An arginine on a loop of the target, a DinB family protein, marked this site: in the starting model, its positive charge drew a cluster of aspartates from the 66-residue minibinder. All structures and binding outcomes here were computed, and none was measured.

Target sequence: MELIASNFDYHRATFLWKCEGLSDAQLRLRPVGSSALTLLGLMRHLQRVERAWFQRTLAGTTPRFHPYRTHVTTDGGEWYDESDATPAKDVYADYLKACEESRQVFAKVTVDLARIVPNPEFGDTDVRFVLQHVIEEYARHVGHADLLREAIDGVTGE

Starting binder: MTKLELAKATADEVRDDIPEFVRRQDEIEDELVDEVDRGEATYEDDLEFIKFVIPELKERLRAAAQ

Modelled complex:
Amino acid sequence: MELIASNFDYHRATFLWKCEGLSDAQLRLRPVGSSALTLLGLMRHLQRVERAWFQRTLAGTTPRFHPYRTHVTTDGGEWYDESDATPAKDVYADYLKACEESRQVFAKVTVDLARIVPNPEFGDTDVRFVLQHVIEEYARHVGHADLLREAIDGVTGE
Amino acid sequence: MTKLELAKATADEVRDDIPEFVRRQDEIEDELVDEVDRGEATYEDDLEFIKFVIPELKERLRAAAQ
Repeated sequence: MELIASNFDYHRATFLWKCEGLSDAQLRLRPVGSSALTLLGLMRHLQRVERAWFQRTLAGTTPRFHPYRTHVTTDGGEWYDESDATPAKDVYADYLKACEESRQVFAKVTVDLARIVPNPEFGDTDVRFVLQHVIEEYARHVGHADLLREAIDGVTGE
Repeated sequence: MTKLELAKATADEVRDDIPEFVRRQDEIEDELVDEVDRGEATYEDDLEFIKFVIPELKERLRAAAQ
């Protein structure tokens, strides 16, 4: 279980590293013209991922999602709406807070990987499925972040 | 009116505006969370709200893709 907790922290750090050193305006860029993806929008989405899975599904609490929630575009994406003027520093602070909230419950909610938990999206699942799904969320979106960062200023790497 | 009843009424009002649907449903859930914090609603009430909202959003996204 300690290795799994460390793996989540690795993914969190990797995503934050891809956002590091960019201005508010750069974090809002849509550098892939056919996509609504932005680095800031991914950060908003991952904050919701952290709270929806660790707090609501695993811990059985009713989390408050921050007003900087992921916006849904008319073309079917769950991505940041550039009309939202929330400063990037506040989105960043909220993401860090969501990650810390997850760390605080992790040991308690992962004692039994076979425990059945309510899942309003996929139907009732076990803790193991939820952990795998959050890893999938991070792997997919860090891959998006890699390409977005490269398109913004040419930075590559892991 | 319960928050679920409000969510259903709101869904009818904002039929074709997906960003507005999401914004309004998030506001309703924030109020529901306040009620849970005060002991006036339950975790299960929030789950039932979400069980309504998620399929509604998915249907609207499918319709918009056509």

That arginine, target Arg64, faced Asp30, Asp34 and Asp37 on binder helix 2. Binder helix 3 lay against the target's helical Arg56 and the loops carrying Thr62, Pro118 and Pro120. Each candidate was made by editing the incumbent, the best binder so far, and was judged against it.

## Candidate 1: E29R/D37W/I54E/A64M

With E29R/D37W/I54E/A64M, binding dropped sharply, per the model. Binder Glu29 and Asp37 had formed salt bridges with target Arg56 and Arg64, while on helix 3 Ile54 had rested against target Glu121 and Ala64 had grazed Thr74. No reliable pose remained. Removing acids opposite arginines probably hurt, but no single edit could be blamed.

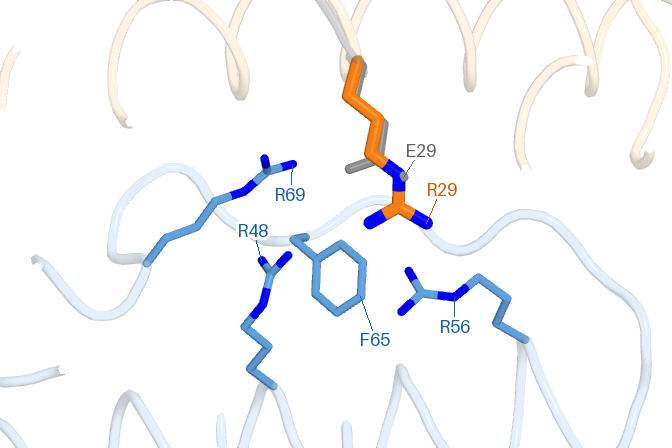
E29R overlaid on the earlier pose, with the old side chain gray, the new one orange, and target Arg48, Arg56, Phe65 and Arg69 blue. Throughout, dashed lines are the polar contacts of just the one model drawn; a bond that most other predictions lack is treated as absent in the text.

## Candidate 2: D34N/D37F

When D34N/D37F was applied, predicted binding weakened greatly. Both aspartates had paired with target Arg64, and with a neutral amide and an aromatic ring in their place the binder could not be confidently positioned. The arginine seemed to need negative charge nearby.

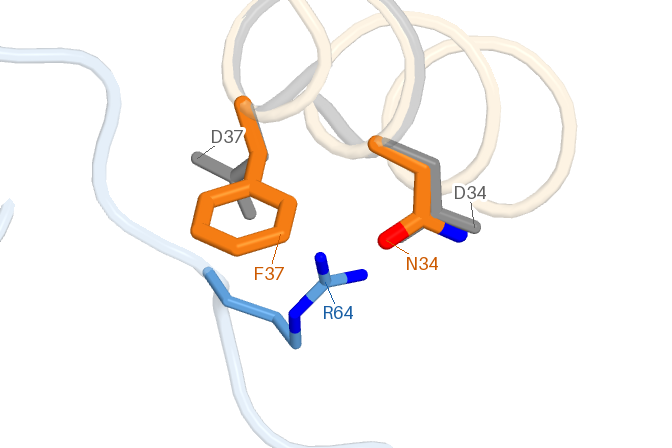
D34N/D37F overlaid on the earlier pose, beside target Arg64.

## Candidate 3: V36E

I rated V36E a heavy loss for predicted binding. Binder Val36, on helix 2, had sat against target Thr62, whereas the glutamate version found no dependable pose. A longer, charged side chain was probably costly to shield from water there.

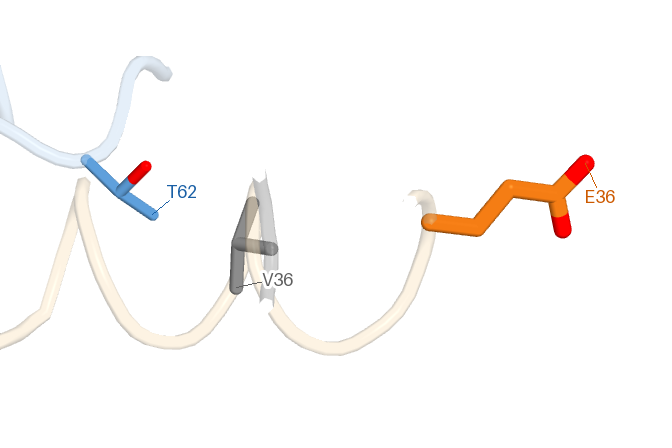
V36E overlaid on the earlier pose, beside target Thr62.

## Candidate 4: D26E/D34A/D37W/D46E

Against the target, the D26E/D34A/D37W/D46E form performed far worse than the incumbent in the model. Binder Asp26 had paired with target Arg69, Asp34 and Asp37 with Arg64, and Asp46 had touched Thr62. The new complex was too uncertain to read. Since the glutamates preserved charge, stripping Arg64 of its partners was the likelier cause, though it was not isolated.

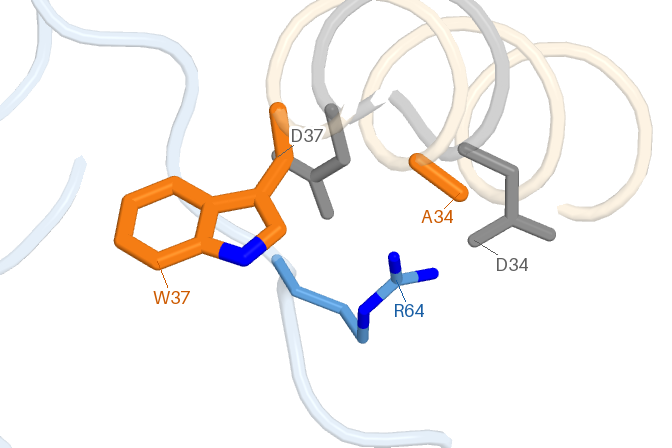
D34A and D37W overlaid on the earlier pose, near target Arg64.

## Candidate 5: K51R

The K51R edit greatly reduced predicted affinity. Binder Lys51, on helix 3, had leaned on target Pro120, and arginine left no trustworthy pose despite keeping the charge. Its broader tip may have fitted poorly, but the contacts did not explain so large a loss.

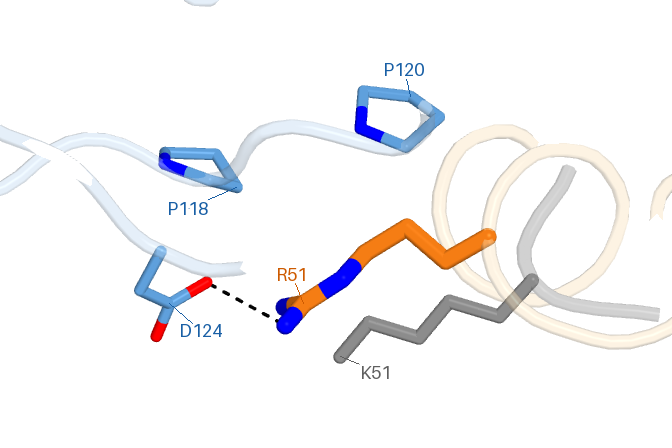
K51R with target Pro118, Pro120 and Asp124.

## Candidate 6: D34Q

Variant D34Q behaved in the model much like the incumbent and was not kept. Glutamine gave up the salt bridge to target Arg64, and binder Asp30 and Tyr43 also lost contacts. Meanwhile binder Asp46 paired with target Arg56, Lys51 with Asp124, and Lys58 hydrogen-bonded to the Glu121 backbone. Asp34 thus appeared dispensable, perhaps because these gains compensated and Asp37 remained.

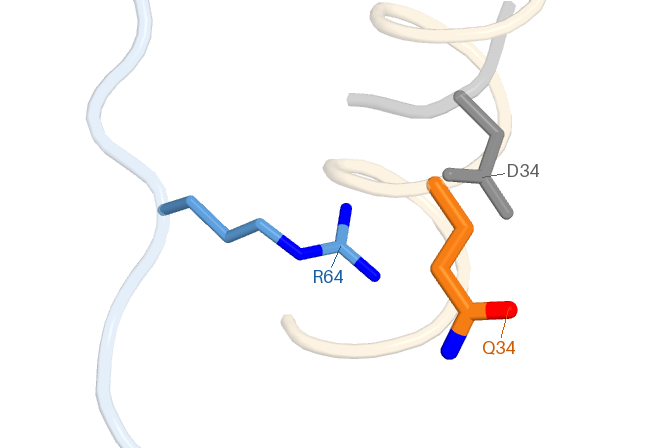
D34Q beside target Arg64.

## Candidate 7: D30W

With D30W, binding held about steady, per the model. Binder Asp30 had made a backbone hydrogen bond with target Arg64. Tryptophan instead spread across target Arg64, Phe65 and His66, and binder Val22 reached Arg69. Exchanging a polar bond for broad surface contact looked like an even trade, and the incumbent stayed.

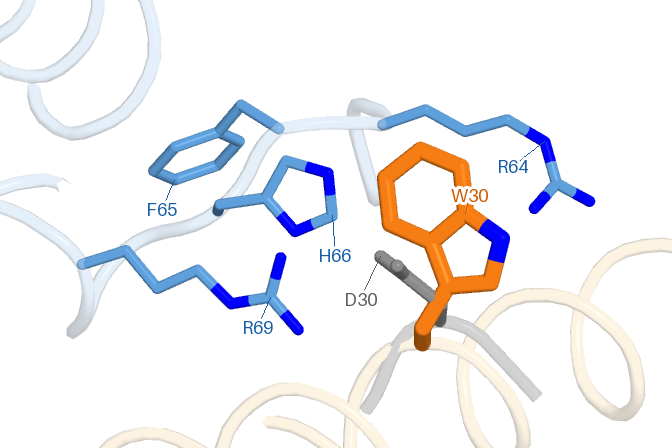
D30W with target Arg64, Phe65, His66 and Arg69.

## Candidate 8: V36L/Y43F

When V36L/Y43F was applied, modelled binding weakened severely. Binder Leu36 still met target Thr62. On helix 3, Phe43 stayed against target Arg56, Gly60 and Thr61, but lost the tyrosine's hydrogen bond to the Arg56 backbone and its contact with Thr62 and Pro118. The missing hydroxyl was a plausible cause, although leucine's extra bulk could have contributed.

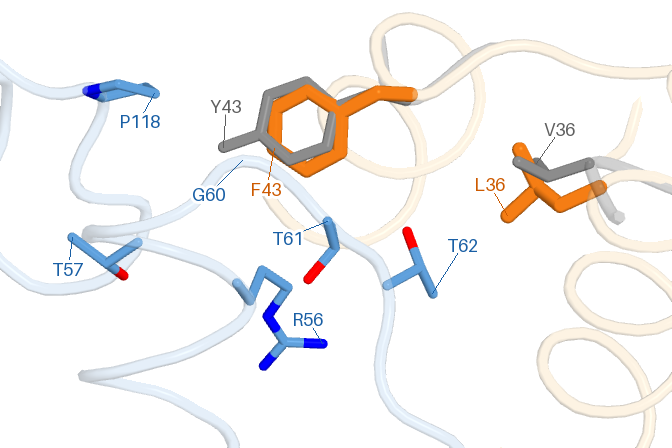
V36L/Y43F with target Arg56, Gly60, Thr61, Thr62 and Pro118.

## Candidate 9: D37K

I judged D37K a major setback for predicted binding. It replaced a salt-bridge partner of target Arg64 with a like charge, and no credible pose emerged. Repulsion may have compounded the loss of the acid. The starting design remained the incumbent.

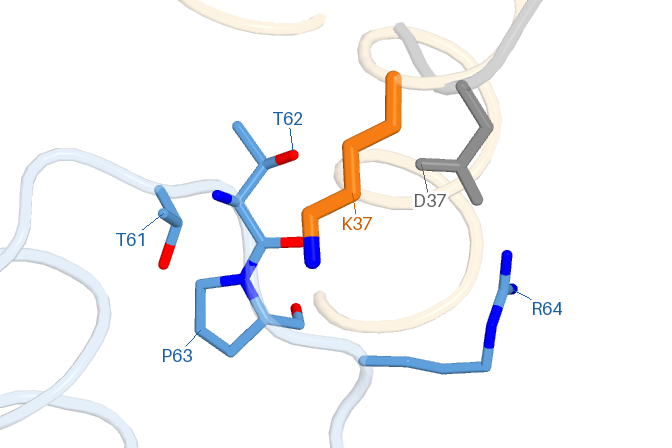
D37K overlaid on the earlier pose, with target Thr61, Thr62, Pro63 and Arg64.

## Candidate 10: D46Y

The D46Y form performed better against the target in the model and became the incumbent. Binder Asp46, on helix 3, had touched only target Thr62, while tyrosine reached Arg56 as well. An aromatic ring can lie favorably along an arginine, which apparently outweighed the losses: binder Glu29's salt bridge and Tyr43's packing with Arg56, and Asp30's hydrogen bond with Arg64.

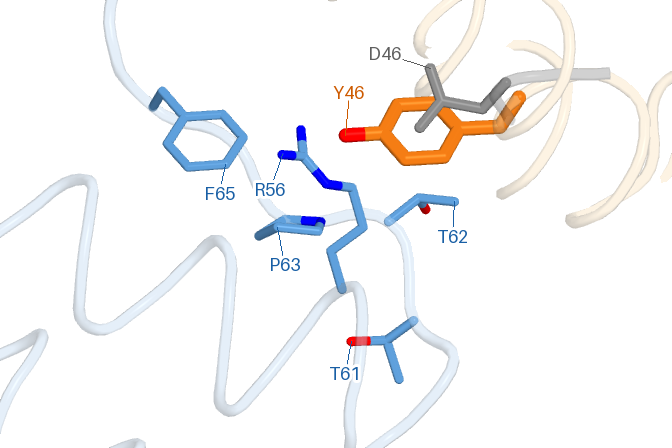
D46Y with target Arg56, Thr61, Thr62, Pro63 and Phe65.

## Candidate 11: V33K/I50D

The V33K/I50D edits cut predicted affinity steeply. Binder Lys33 kept valine's contacts with target Thr62 and Arg64 and added a hydrogen bond to the Pro63 backbone. Binder Asp50 stayed by target Pro120 and turned isoleucine's nonpolar contact with Arg56 into a salt bridge. The new bonds probably failed to repay the cost of partly burying charges.

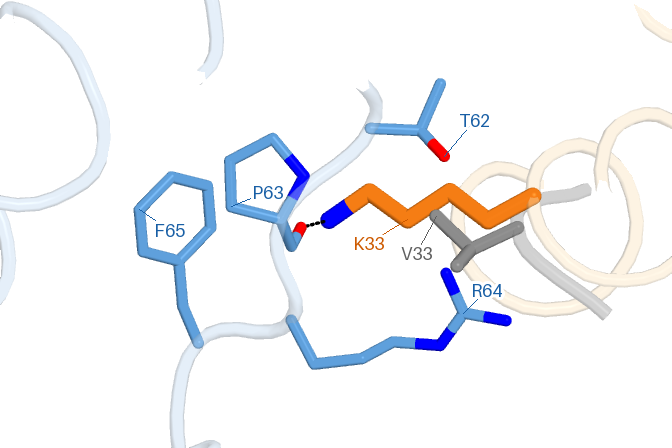
V33K with target Thr62, Pro63, Arg64 and Phe65.

## Candidate 12: D12E/L47I

Variant D12E/L47I behaved as an improved binder in the model, and both edits were carried forward. Position 12, on helix 1, had no lasting target contact in either form. Binder Leu47 had touched target Pro118; isoleucine added Arg56, while binder Tyr43 and Lys51 also closed onto Pro118. This suggested a snugger fit for the beta-branched side chain, though L47I was never tested alone.

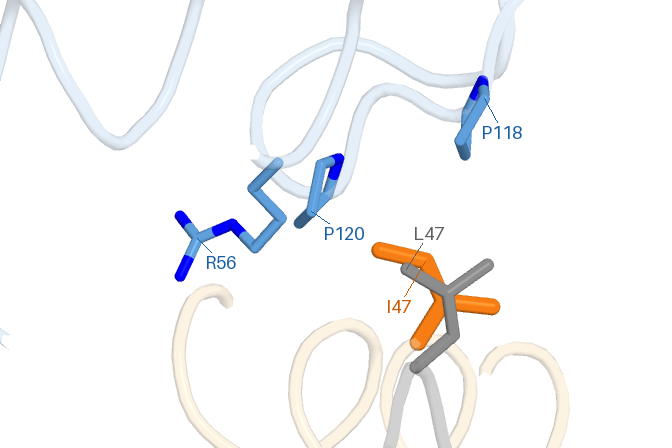
L47I with target Arg56, Pro118 and Pro120.

## Candidate 13: V33S/V36G/D37S/I54Y

With V33S/V36G/D37S/I54Y, binding fell a long way, per the model. Binder Ser33 and Tyr54 kept their predecessors' neighbors, but Gly36 left target Thr62 and Ser37 let go of Arg64. Salt bridges from binder Asp34 to Arg64 and Lys58 to Glu121 also vanished, although Asp34 gained backbone hydrogen bonding with Thr62. Smaller side chains plausibly loosened helix 2's fit, and glycine may have destabilized the helix itself.

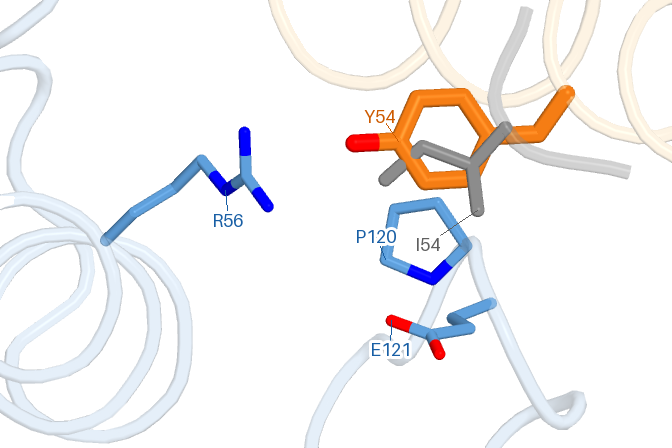
I54Y with target Arg56, Pro120 and Glu121.

## Candidate 14: Q25M

When Q25M was applied, predicted binding stayed essentially unchanged. Neither glutamine nor methionine at this helix 2 position engaged the target consistently, so the added nonpolar surface apparently had no partner. The edit was not adopted.

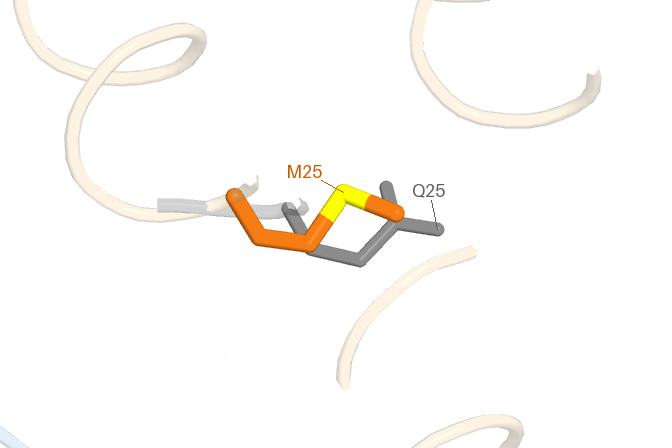
Q25M, with no target residue near enough to be drawn.

## Candidate 15: Y43L/I47M

I counted Y43L/I47M a large loss for predicted binding. Binder Met47 touched target Arg56 and Pro118 as isoleucine had. Leu43 kept target Gly60 and Thr61 but lost Pro118 and the hydrogen bond to the Arg56 backbone. As in candidate 8, this implicated the loss of Tyr43 without isolating it.

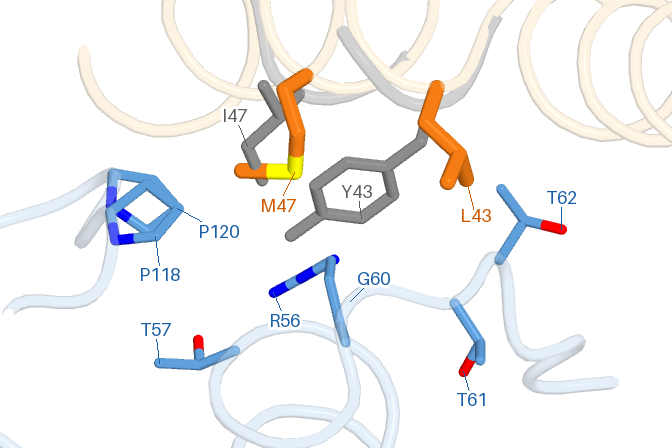
Y43L/I47M with target Arg56, Gly60, Thr61, Pro118 and Pro120.

## Candidate 16: V22I/Q25M/E29D/I50A

Against the target, the V22I/Q25M/E29D/I50A form was predicted to outperform the incumbent, and replaced it. Binder Val22 had touched target Val72, whereas Ile22 met Tyr68 and Arg69. Met25 now lay against Tyr68 too. Where binder Glu29 had only brushed target Arg56 and Phe65, the shorter Asp29 nestled against Pro67 and hydrogen-bonded to Tyr68.

On helix 3, Ala50 kept target Pro120 but released Arg56, Ile47 gained Pro120, and Phe49 and Val53 joined the group around Tyr68. Enclosing that ring between the helices was the likely benefit. No edit could take sole credit, and Q25M alone had been neutral.

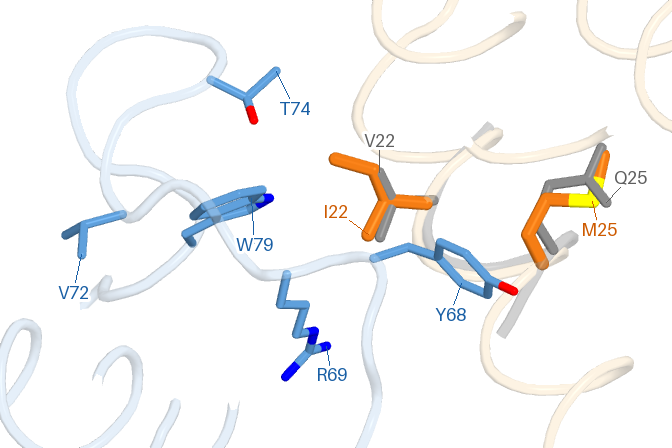
V22I and Q25M with target Tyr68, Arg69, Val72, Thr74 and Trp79.

## Candidate 17: I47K

The I47K edit drastically reduced predicted affinity and was discarded. Binder Ile47 had fitted among target Arg56, Pro118 and Pro120, and with lysine the model could not settle on a pose. A positive charge was presumably unwelcome between an arginine and nonpolar proline rings.

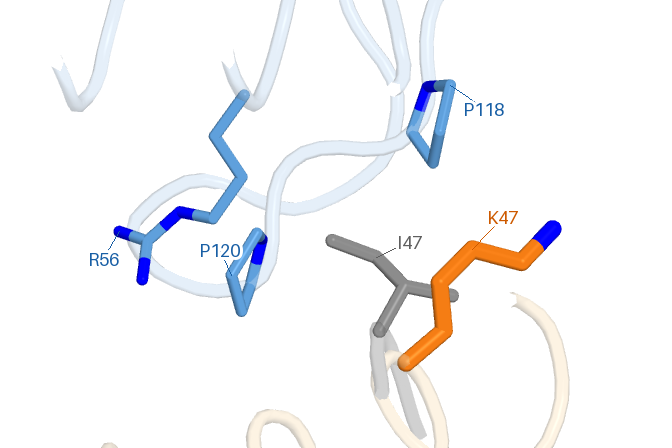
I47K with target Arg56, Pro118 and Pro120.

## The resulting design

Candidate 16 was the best overall, with predicted binding far better than the start and a confidently modelled interface. It carried D12E/V22I/Q25M/E29D/D46Y/L47I/I50A.

Final binder: MTKLELAKATAEEVRDDIPEFIRRMDEIDDELVDEVDRGEATYEDYIEFAKFVIPELKERLRAAAQ

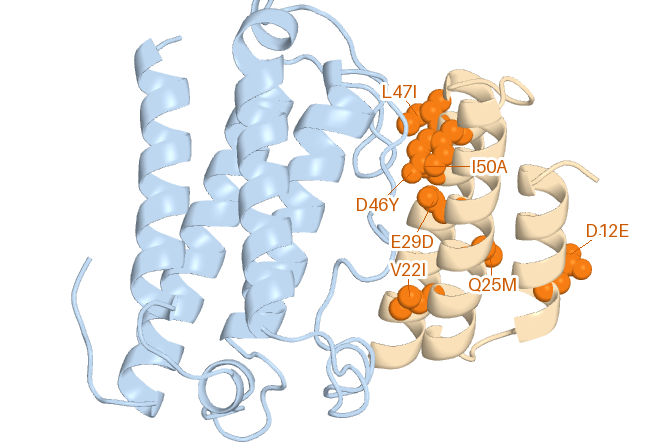
The whole final complex, with the target pale blue, the binder pale orange and side chains that differ from the start as orange spheres.

## What the predictions favored

Around target Arg56, Thr62, Pro118 and Pro120, the predictions favored a closely fitted, largely nonpolar binder face: valines at 33 and 36, isoleucine at 47, and tyrosines at 43, for its backbone hydrogen bond, and 46, the only gain traced to a single edit. Target Tyr68 was best served by a hydrophobic collar of binder Ile22, Met25, Phe49, Val53, Ile54 and Leu57, with Asp29 supplying a hydrogen bond, in a design that also had a small alanine at 50.

Charge was favored where it complemented the target: binder Asp37 opposite Arg64, Asp26 opposite Arg69, and Lys51 and Lys58 opposite Asp124 and Glu121. Positions 30 and 34 each tolerated a replacement. The predictions argued against removing the acid at 37 or the tyrosine at 43, putting arginine at 51, or introducing charge at 36 or 47, or at 33 and 50 together.